# Shaping a helical minibinder against a MerR regulator

A phenylalanine on a loop is the landmark of this site, with charged and nonpolar side chains on the helices nearby. It belongs to the target, a MerR family transcriptional regulator from Alcaligenaceae, the mercuric resistance operon regulatory protein.

Target sequence: MKPGNLTTRPRDRPEFFTIGQLAKLAGVNIETVRYYQRLGLLAEPRKPASGYRRYPVQAVEDICFIKRAQALGFTLREIASVFHPEATGACADVSALAAGKVSLLERRIAELSKVRDALAALVKECARCRALGAPACVIRQAMQG

Starting minibinder, 63 residues: SLEARLEIIEPKMDEVAEKIYALQEKQEEAEEEDEEIEEELFMYQAIYLELYRKAKAIEAALQ

Predicted complex (target, then binder):
């Protein structure tokens, strides 16, 4: 007997979650769940004769996957076309999309580094001025332009 | 062993599922939203999710 067969009925069909509970566990709002369904990224279970649609636990995992891919810079359409669990997109297409995201991230890192350096310089100057008893806030002055 | 770990996890998932079903029944019978039921339900749903993830990881490793 294969492990999991005796308990798979609750696990196979643990349709515990209303759309609100699914959204809460996945950390999104309900409109996000419905939007994913319209894009084909998330299945919509059958509506029962009475009560609310119920979602399996795998739906939580699917949303978390989508969120991780978005955090890496992929659009929902890109996710639908190449990262869907059953997608058969070519590895080269996935690689090209990912390479583009790396280039975007490199530019963003450079921009953020400049901001960090500018702020760090102001903080350092503020500390020096305060140690010398200067009356004005150099950070406030720098922002007033 | 991986099989032994799964044999421990699966009955636990069944127990958690029963608690979830019972709380859902209580919630449907309540005249007003009961925040304590909702909090307890969320707790068990989160536990079920963690057990589910462990079971899926073990099943993948057994293939």
């Amino acid at each position: 007997m294969k492990p999991g067969n005796l308990t798979t009925r609750p696990r196979d069909r643990p349709e515990f979650f209303t759309i609100g509970q699914l959204a809460k566990l996945a950390g999104v709002n309900i409109e996000t769940v419905r939007y994913y369904q319209r894009l084909g990224l998330l299945a919509e279970p059958r509506k029962p004769a009475s009560g609310y649609r119920r979602y399996p636990v795998q739906a939580v995992e699917d949303i978390c996957f989508i969120k991780r891919a978005q955090a890496l810079g992929f659009t929902l359409r890109e996710i639908a076309s190449v990262f869907h669990p059953e997608a058969t997109g070519a590895c080269a297409d996935v690689s090209a999309l990912a390479a583009g995201k790396v280039s975007l991230l490199e530019r963003r890192i450079a921009e953020l580094s400049k901001v960090r350096d500018a702020l760090a310089a102001l903080v350092k100057e503020c500390a020096r001025c305060r140690a010398l008893g200067a009356p004005a806030c150099v950070i406030r002055q720098a922002m007033q332009g | 062993s991986l099989e032994a770990r799964l044999e421990i996890i699966e009955p636990k998932m069944d127990e958690v599922a029963e608690k979830i079903y019972a709380l859902q029944e209580k919630q449907e019978e309540a005249e007003e939203e009961d925040e304590e039921i909702e909090e307890e339900l969320f707790m068990y749903q989160a536990i079920y999710l963690e057990l589910y993830r462990k079971a899926k990881a073990i099943e993948a490793a057994l293939q």

Every structure and outcome here reflects how a prediction model sees the interface, and none comes from an experiment.

At the start, binder helix 1 lies against the target's Phe16, while helix 2 stretches from target Lys24 and Leu25 to Val57 and Glu61. Each design mutates the best binder so far, called the incumbent, and is compared with it.

## 1. Phe42Met

What happens when Phe42Met trades a ring on helix 2 for a flexible chain?

Result: Computed binding holds steady, and the starting design stays. Methionine keeps the ring's contacts with target Lys24 and Leu25 and adds target Gln21, which also gains a hydrogen bond from binder Glu38. A ring appears optional here.

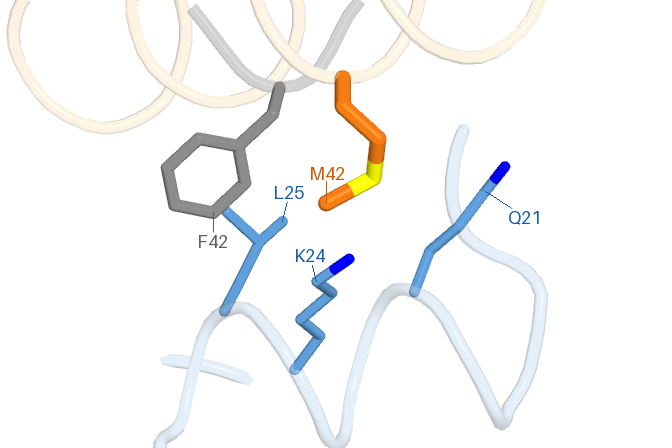
Phe42Met, with the old side chain in gray, the new one in orange, and target Gln21, Lys24 and Leu25 in blue. Only one of the repeated predictions is pictured each time, with dashes for its possible hydrogen bonds; some don't hold up in repeat predictions, and the text doesn't count them.

## 2. Gln45Leu

How does Gln45Leu fare, replacing an amide on helix 2 with a hydrocarbon?

Result: Computed binding goes up sharply, making this the incumbent. Glutamine touches target Phe17 and hydrogen-bonds to target Gln21. Leucine gives up the bond but touches both residues and reaches target Phe16 too. Covering those rings with a nonpolar side chain probably outweighs the lost bond. Elsewhere, binder Ala55 meets target Arg11, and binder Glu59 pairs with target Arg9.

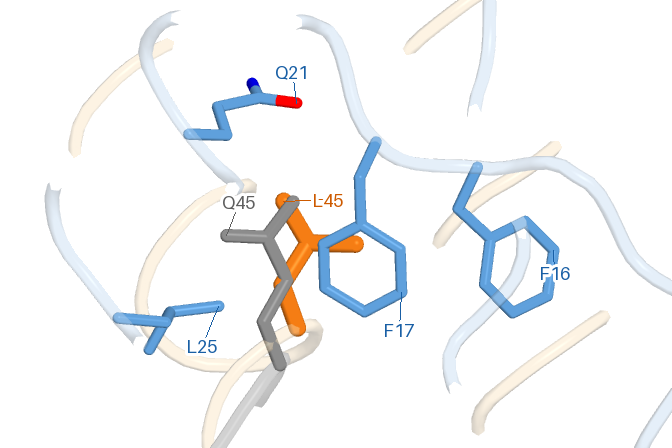
Gln45Leu beside target Phe16, Phe17, Gln21 and Leu25.

## 3. Gln24Val and Phe42Gln

What follows from pairing Gln24Val on helix 1 with Phe42Gln on helix 2?

Result: The pair is expected to hurt badly and is dropped. Binder position 24 exchanges its hydrogen bond to the target's Phe16 backbone for contact with target Arg54. Binder Gln42 keeps target Lys24 but loses Leu25, and several contacts with target Arg11 disappear. Either mutation could be responsible.

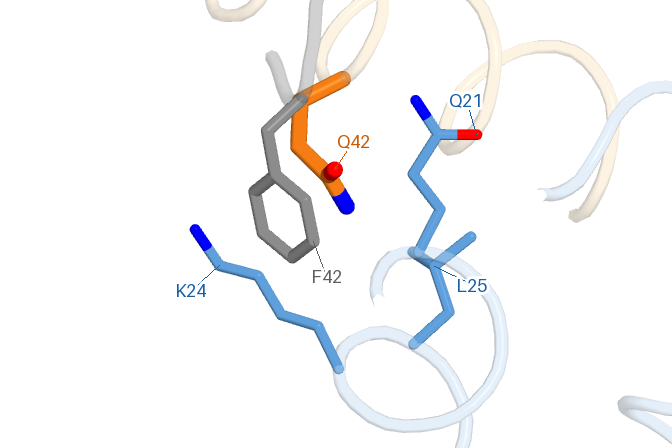
Phe42Gln near target Gln21, Lys24 and Leu25.

## 4. Tyr52Gln

What does Tyr52Gln do, keeping a polar tip on helix 2 without the ring?

Result: Computed binding goes down steeply, so tyrosine stays. It touches target Arg11, Asp12, Val57 and Glu61 and hydrogen-bonds to Asp12 and Gln58, whereas glutamine retains only Val57. The ring likely supplies both a broad surface and the reach to position its hydroxyl.

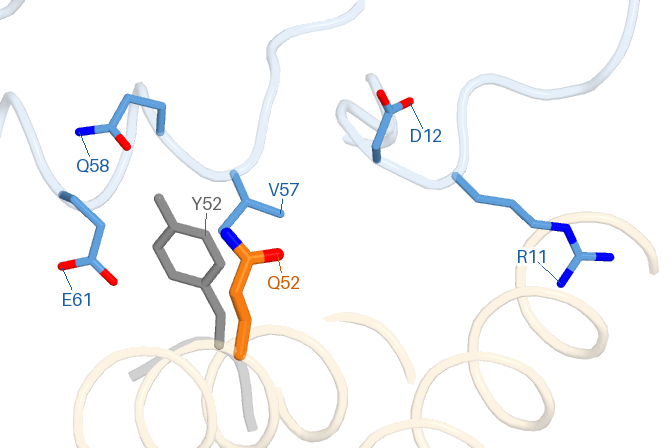
Tyr52Gln among target Arg11, Asp12, Val57, Gln58 and Glu61.

## 5. Gln24Asn

Does it matter that Gln24Asn shortens a helix 1 side chain by one carbon?

Result: The mutation is expected to hurt and is not kept. Asparagine hydrogen-bonds to target Arg54 instead of the target's Phe16 backbone, and binder Leu49 loses target Val57. The amide is unchanged, so shorter reach is a plausible cause.

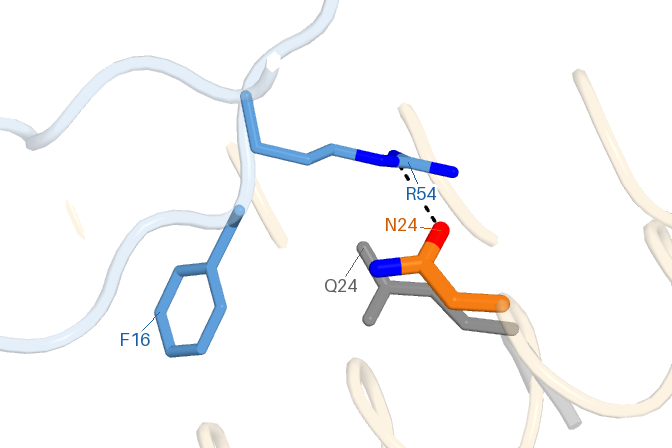
Gln24Asn with target Phe16 and Arg54.

## 6. Ala17Leu

How does helix 1 take the added nonpolar bulk of Ala17Leu?

Result: Computed binding goes far down, and alanine remains. Alanine rests against target Phe16, while leucine also reaches target Pro10 and Pro14. However, binder Leu49 loses target Leu25 and Val57, and binder Ala55 loses target Arg11. The larger residue may prop helix 2 away from its partners.

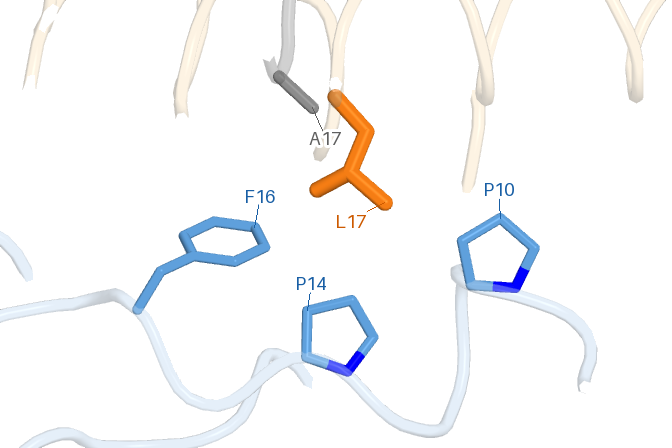
Ala17Leu beside target Pro10, Pro14 and Phe16.

## 7. Phe42Tyr

What is the effect of Phe42Tyr, which adds a hydroxyl to a helix 2 ring?

Result: Predicted binding is about level, leaving the incumbent in place. Tyrosine keeps target Lys24 and touches target Gln21 instead of Leu25. As with methionine, this position seems to tolerate some rearrangement of its contacts.

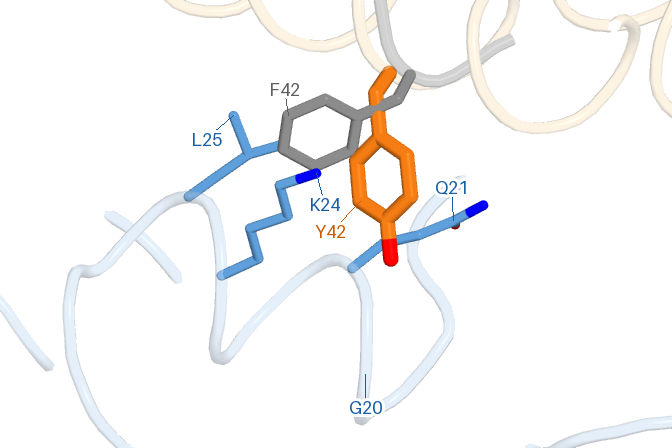
Phe42Tyr near target Gly20, Gln21, Lys24 and Leu25.

## 8. Leu45Met

How does the longer, unbranched side chain of Leu45Met compare on helix 2?

Result: Computed binding hardly moves, and leucine is retained. Methionine meets the same target residues, Phe16, Phe17 and Gln21. The binder shifts, losing contacts with target Arg11 while its Glu28 gains a salt bridge to target Arg54. Nonpolar character probably matters more here than exact shape.

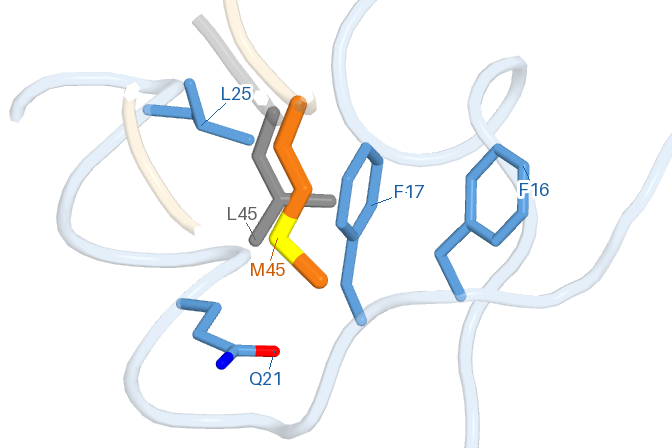
Leu45Met with target Phe16, Phe17, Gln21 and Leu25.

## 9. Ile8Arg

What comes of Ile8Arg, which puts a positive charge early in helix 1?

Result: It is expected neither to help nor to hurt, and is left behind. Neither side chain makes lasting contact with the target. The salt bridge between binder Glu59 and target Arg9 disappears at no evident cost.

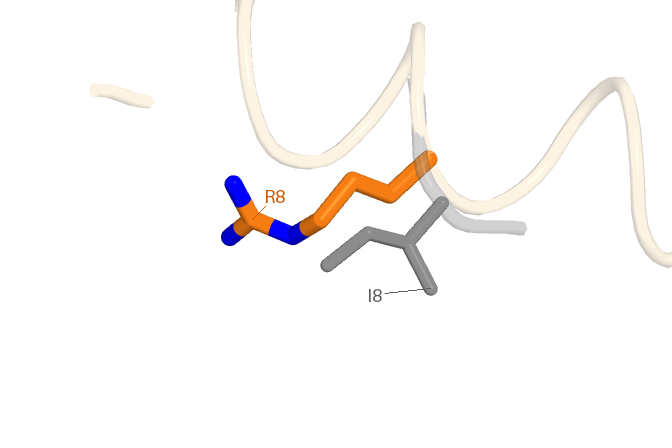
Ile8Arg, with no target residue close enough to draw.

## 10. Phe42Trp and Arg53Ile

How does helix 2 respond when Phe42Trp enlarges a ring and Arg53Ile removes a charge?

Result: Computed binding goes down heavily, and the incumbent stands. Beforehand, binder Phe42 touches target Lys24 and Leu25, and binder Arg53 forms a salt bridge with target Glu61. The mutant cannot be placed reliably, so there are no new contacts to explain the drop. Isoleucine cannot form that bridge, but tryptophan's bulk could also matter.

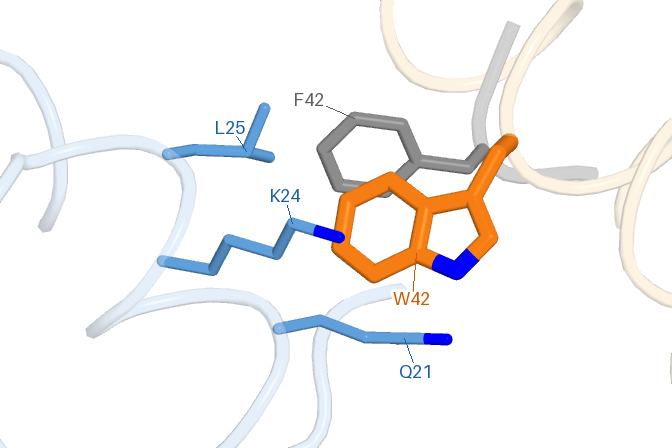
Phe42Trp with target Gln21, Lys24 and Leu25.

## 11. Tyr52Gly and Arg53Lys

What about mutating neighbors on helix 2, with Tyr52Gly and Arg53Lys?

Result: Together they are expected to hurt greatly, and neither is kept. The binder's placement becomes uncertain. Lysine preserves the charge that pairs with target Glu61, while glycine removes the ring lying on target Val57 and tends to loosen helices. Design 4 makes the missing tyrosine a likely suspect, though it is not isolated here.

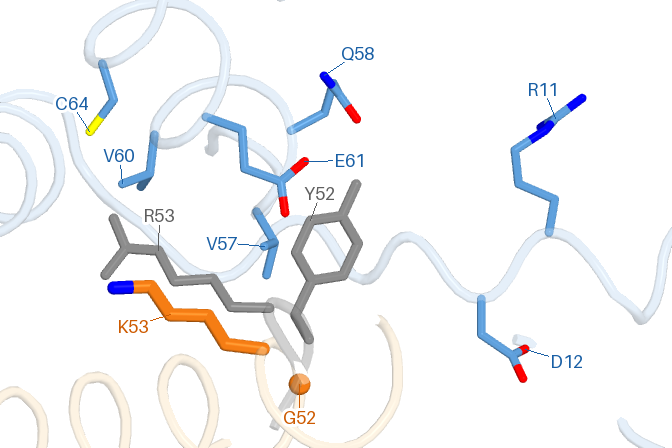
Tyr52Gly and Arg53Lys with target residues including Val57, Gln58 and Glu61.

## 12. Tyr21Arg and Glu59Asp

Where do Tyr21Arg on helix 1 and Glu59Asp near the end of helix 2 lead?

Result: Computed binding goes up, and both enter the new incumbent. Binder Arg21 lies against target Phe16 as tyrosine does, possibly adding an attraction between its positive charge and the ring. The shorter binder Asp59 loses glutamate's salt bridges to target Arg9 and Arg11. The contacts alone do not explain the gain or show which mutation supplies it.

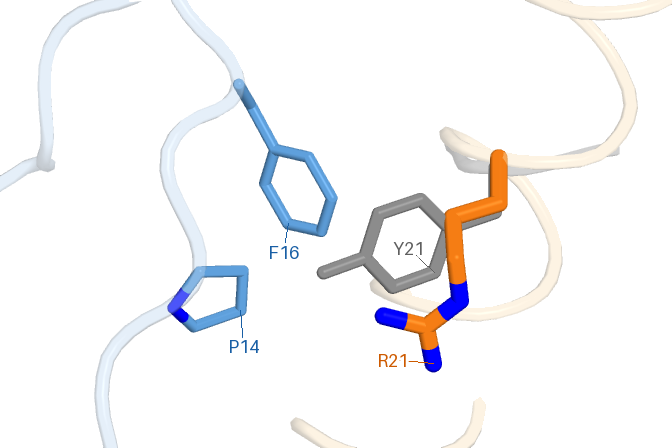
Tyr21Arg beside target Pro14 and Phe16.

## 13. Glu10Ala and Leu45Glu

What if Glu10Ala takes an acid off helix 1 while Leu45Glu adds one to helix 2?

Result: Computed binding goes down a long way, so both are discarded. Binder Glu10 has no stable partner, and alanine only grazes target Thr8 and Arg13. Binder Glu45 hydrogen-bonds to target Gln21, but the binder shifts, and its positions 45 and 21 both lose target Phe16. A charge beside the target's rings may be the trouble.

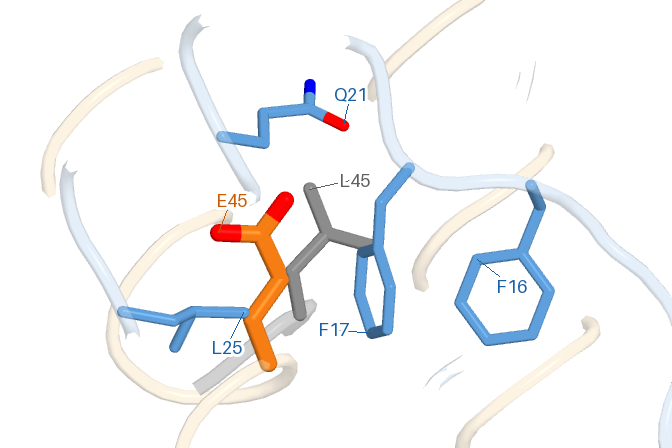
Leu45Glu near target Phe16, Phe17, Gln21 and Leu25.

## 14. Leu45Glu

How does Leu45Glu behave alone?

Result: It is expected to hurt severely, and leucine stays. Glutamate touches target Phe17 and Gln21 but loses Phe16, and the binder again moves. This mutation is thus enough for a large drop, probably because a carboxylate gives up water here without receiving a compensating charge.

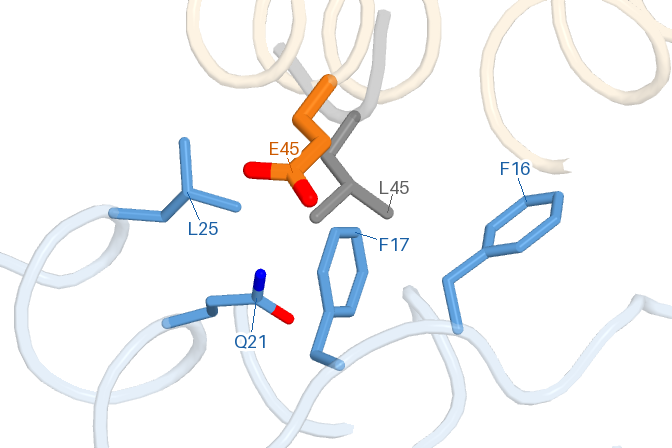
Leu45Glu alone, with target Phe16, Phe17, Gln21 and Leu25.

## 15. Gln24Trp and Ala46Met

What do Gln24Trp and Ala46Met bring by enlarging a side chain on each helix?

Result: Computed binding goes down sharply, and the incumbent is unchanged. Tryptophan leans on target Arg54 and lacks glutamine's bond to the target's Phe16 backbone. Methionine settles against target Leu25, which alanine only brushes. Crowding at either position could outweigh that added contact.

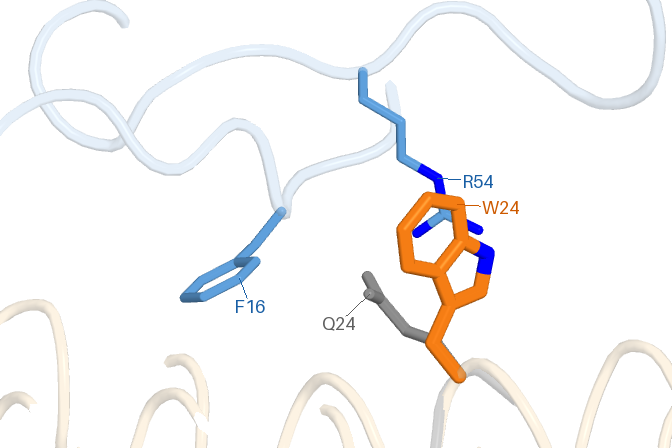
Gln24Trp beside target Phe16 and Arg54.

## 16. Ala17Gln and Glu28Lys

How does helix 1 fare with a new amide from Ala17Gln and a charge reversal from Glu28Lys?

Result: This design is expected to hurt a great deal and is set aside. Binder Gln17 touches target Pro14 as well as Phe16, but binder Arg21 loses that ring. Binder Lys28 gives up glutamate's faint contact with target Arg54. Crowding at position 17 would echo design 6, although charge repulsion may contribute.

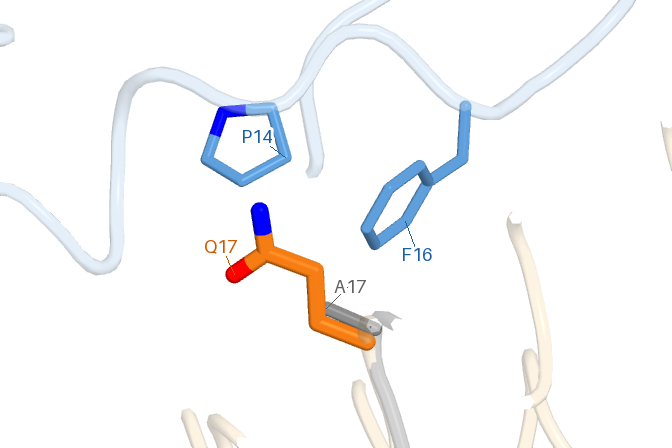
Ala17Gln with target Pro14 and Phe16.

## 17. Arg21Tyr and Leu41Ala

What happens when Arg21Tyr restores a helix 1 ring and Leu41Ala trims helix 2?

Result: Computed binding goes down, and neither mutation is adopted. Tyrosine, like arginine, contacts target Phe16, while alanine loses leucine's light touch on target Gln21. This fits a preference for arginine at binder position 21, but the accompanying mutation leaves that unproven.

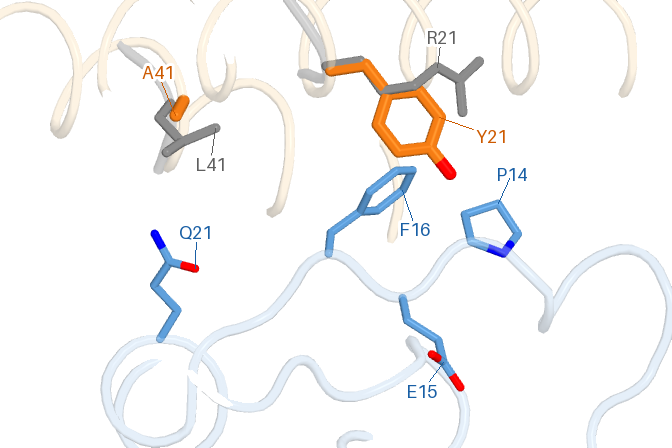
Arg21Tyr and Leu41Ala with target Pro14, Glu15, Phe16 and Gln21.

## 18. Gln24Met

How does Gln24Met compare, placing a nonpolar chain of similar length on helix 1?

Result: Computed binding is essentially unchanged, so glutamine remains. Methionine replaces the backbone hydrogen bond with packing against target Phe16 and Arg54, and binder Asp14 gains a salt bridge to target Arg11. The bond therefore seems replaceable, perhaps provided that the side chain still reaches the target's Phe16.

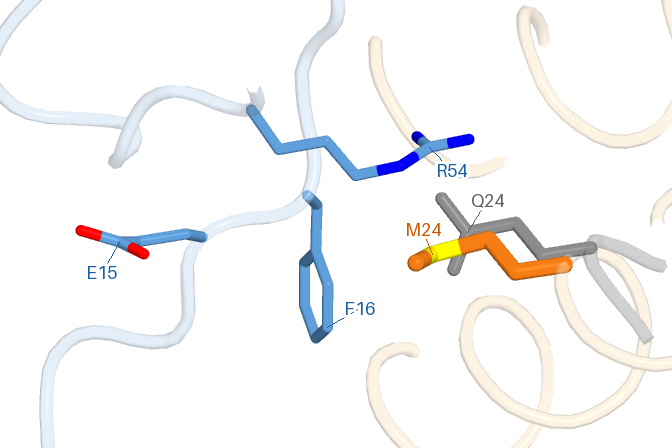
Gln24Met near target Glu15, Phe16 and Arg54.

## What this target wants

The best binder is design 12, which carries Gln45Leu, Tyr21Arg and Glu59Asp and has far better computed binding than the start.

Final sequence: SLEARLEIIEPKMDEVAEKIRALQEKQEEAEEEDEEIEEELFMYLAIYLELYRKAKAIDAALQ

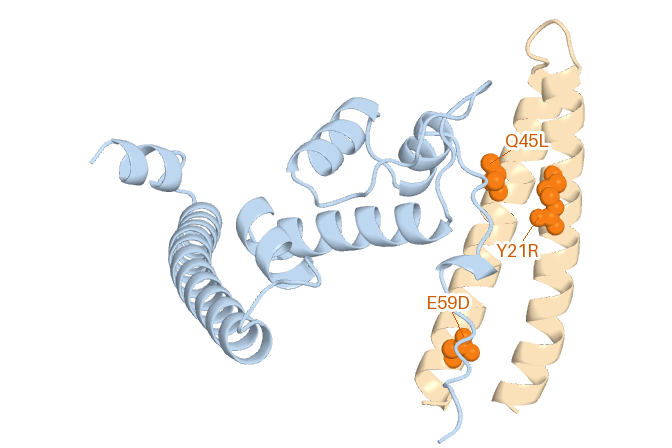
The final complex, with the target in pale blue, the binder in pale orange and side chains that differ from the start as orange spheres.

The predictions favor surrounding target Phe16 with binder Ala17, Ile20, Arg21, Leu45 and Tyr48. The clearest preference is for a nonpolar residue at binder position 45, where leucine or methionine spans target Phe16 and Phe17. Binder position 17 does best small, and position 24 suits glutamine or methionine. Arginine at binder position 21 is favored together with Asp59, though their separate effects are unknown.

Along helix 2, the predictions favor keeping binder Tyr52 against target Val57 and Glu61, with its hydrogen bond to target Gln58. Binder Leu49 covers target Leu25, Val57 and Val60, and binder Arg53 pairs with target Glu61, although neither is mutated alone. Binder position 42 accepts phenylalanine, methionine or tyrosine.

The binder changes to avoid, as modelled, are glutamate or glutamine at 45, added bulk at 17, a shorter amide at 24 and loss of the ring at 52. Salt bridges to target Arg9 and Arg11 appear dispensable, since the best design does without them.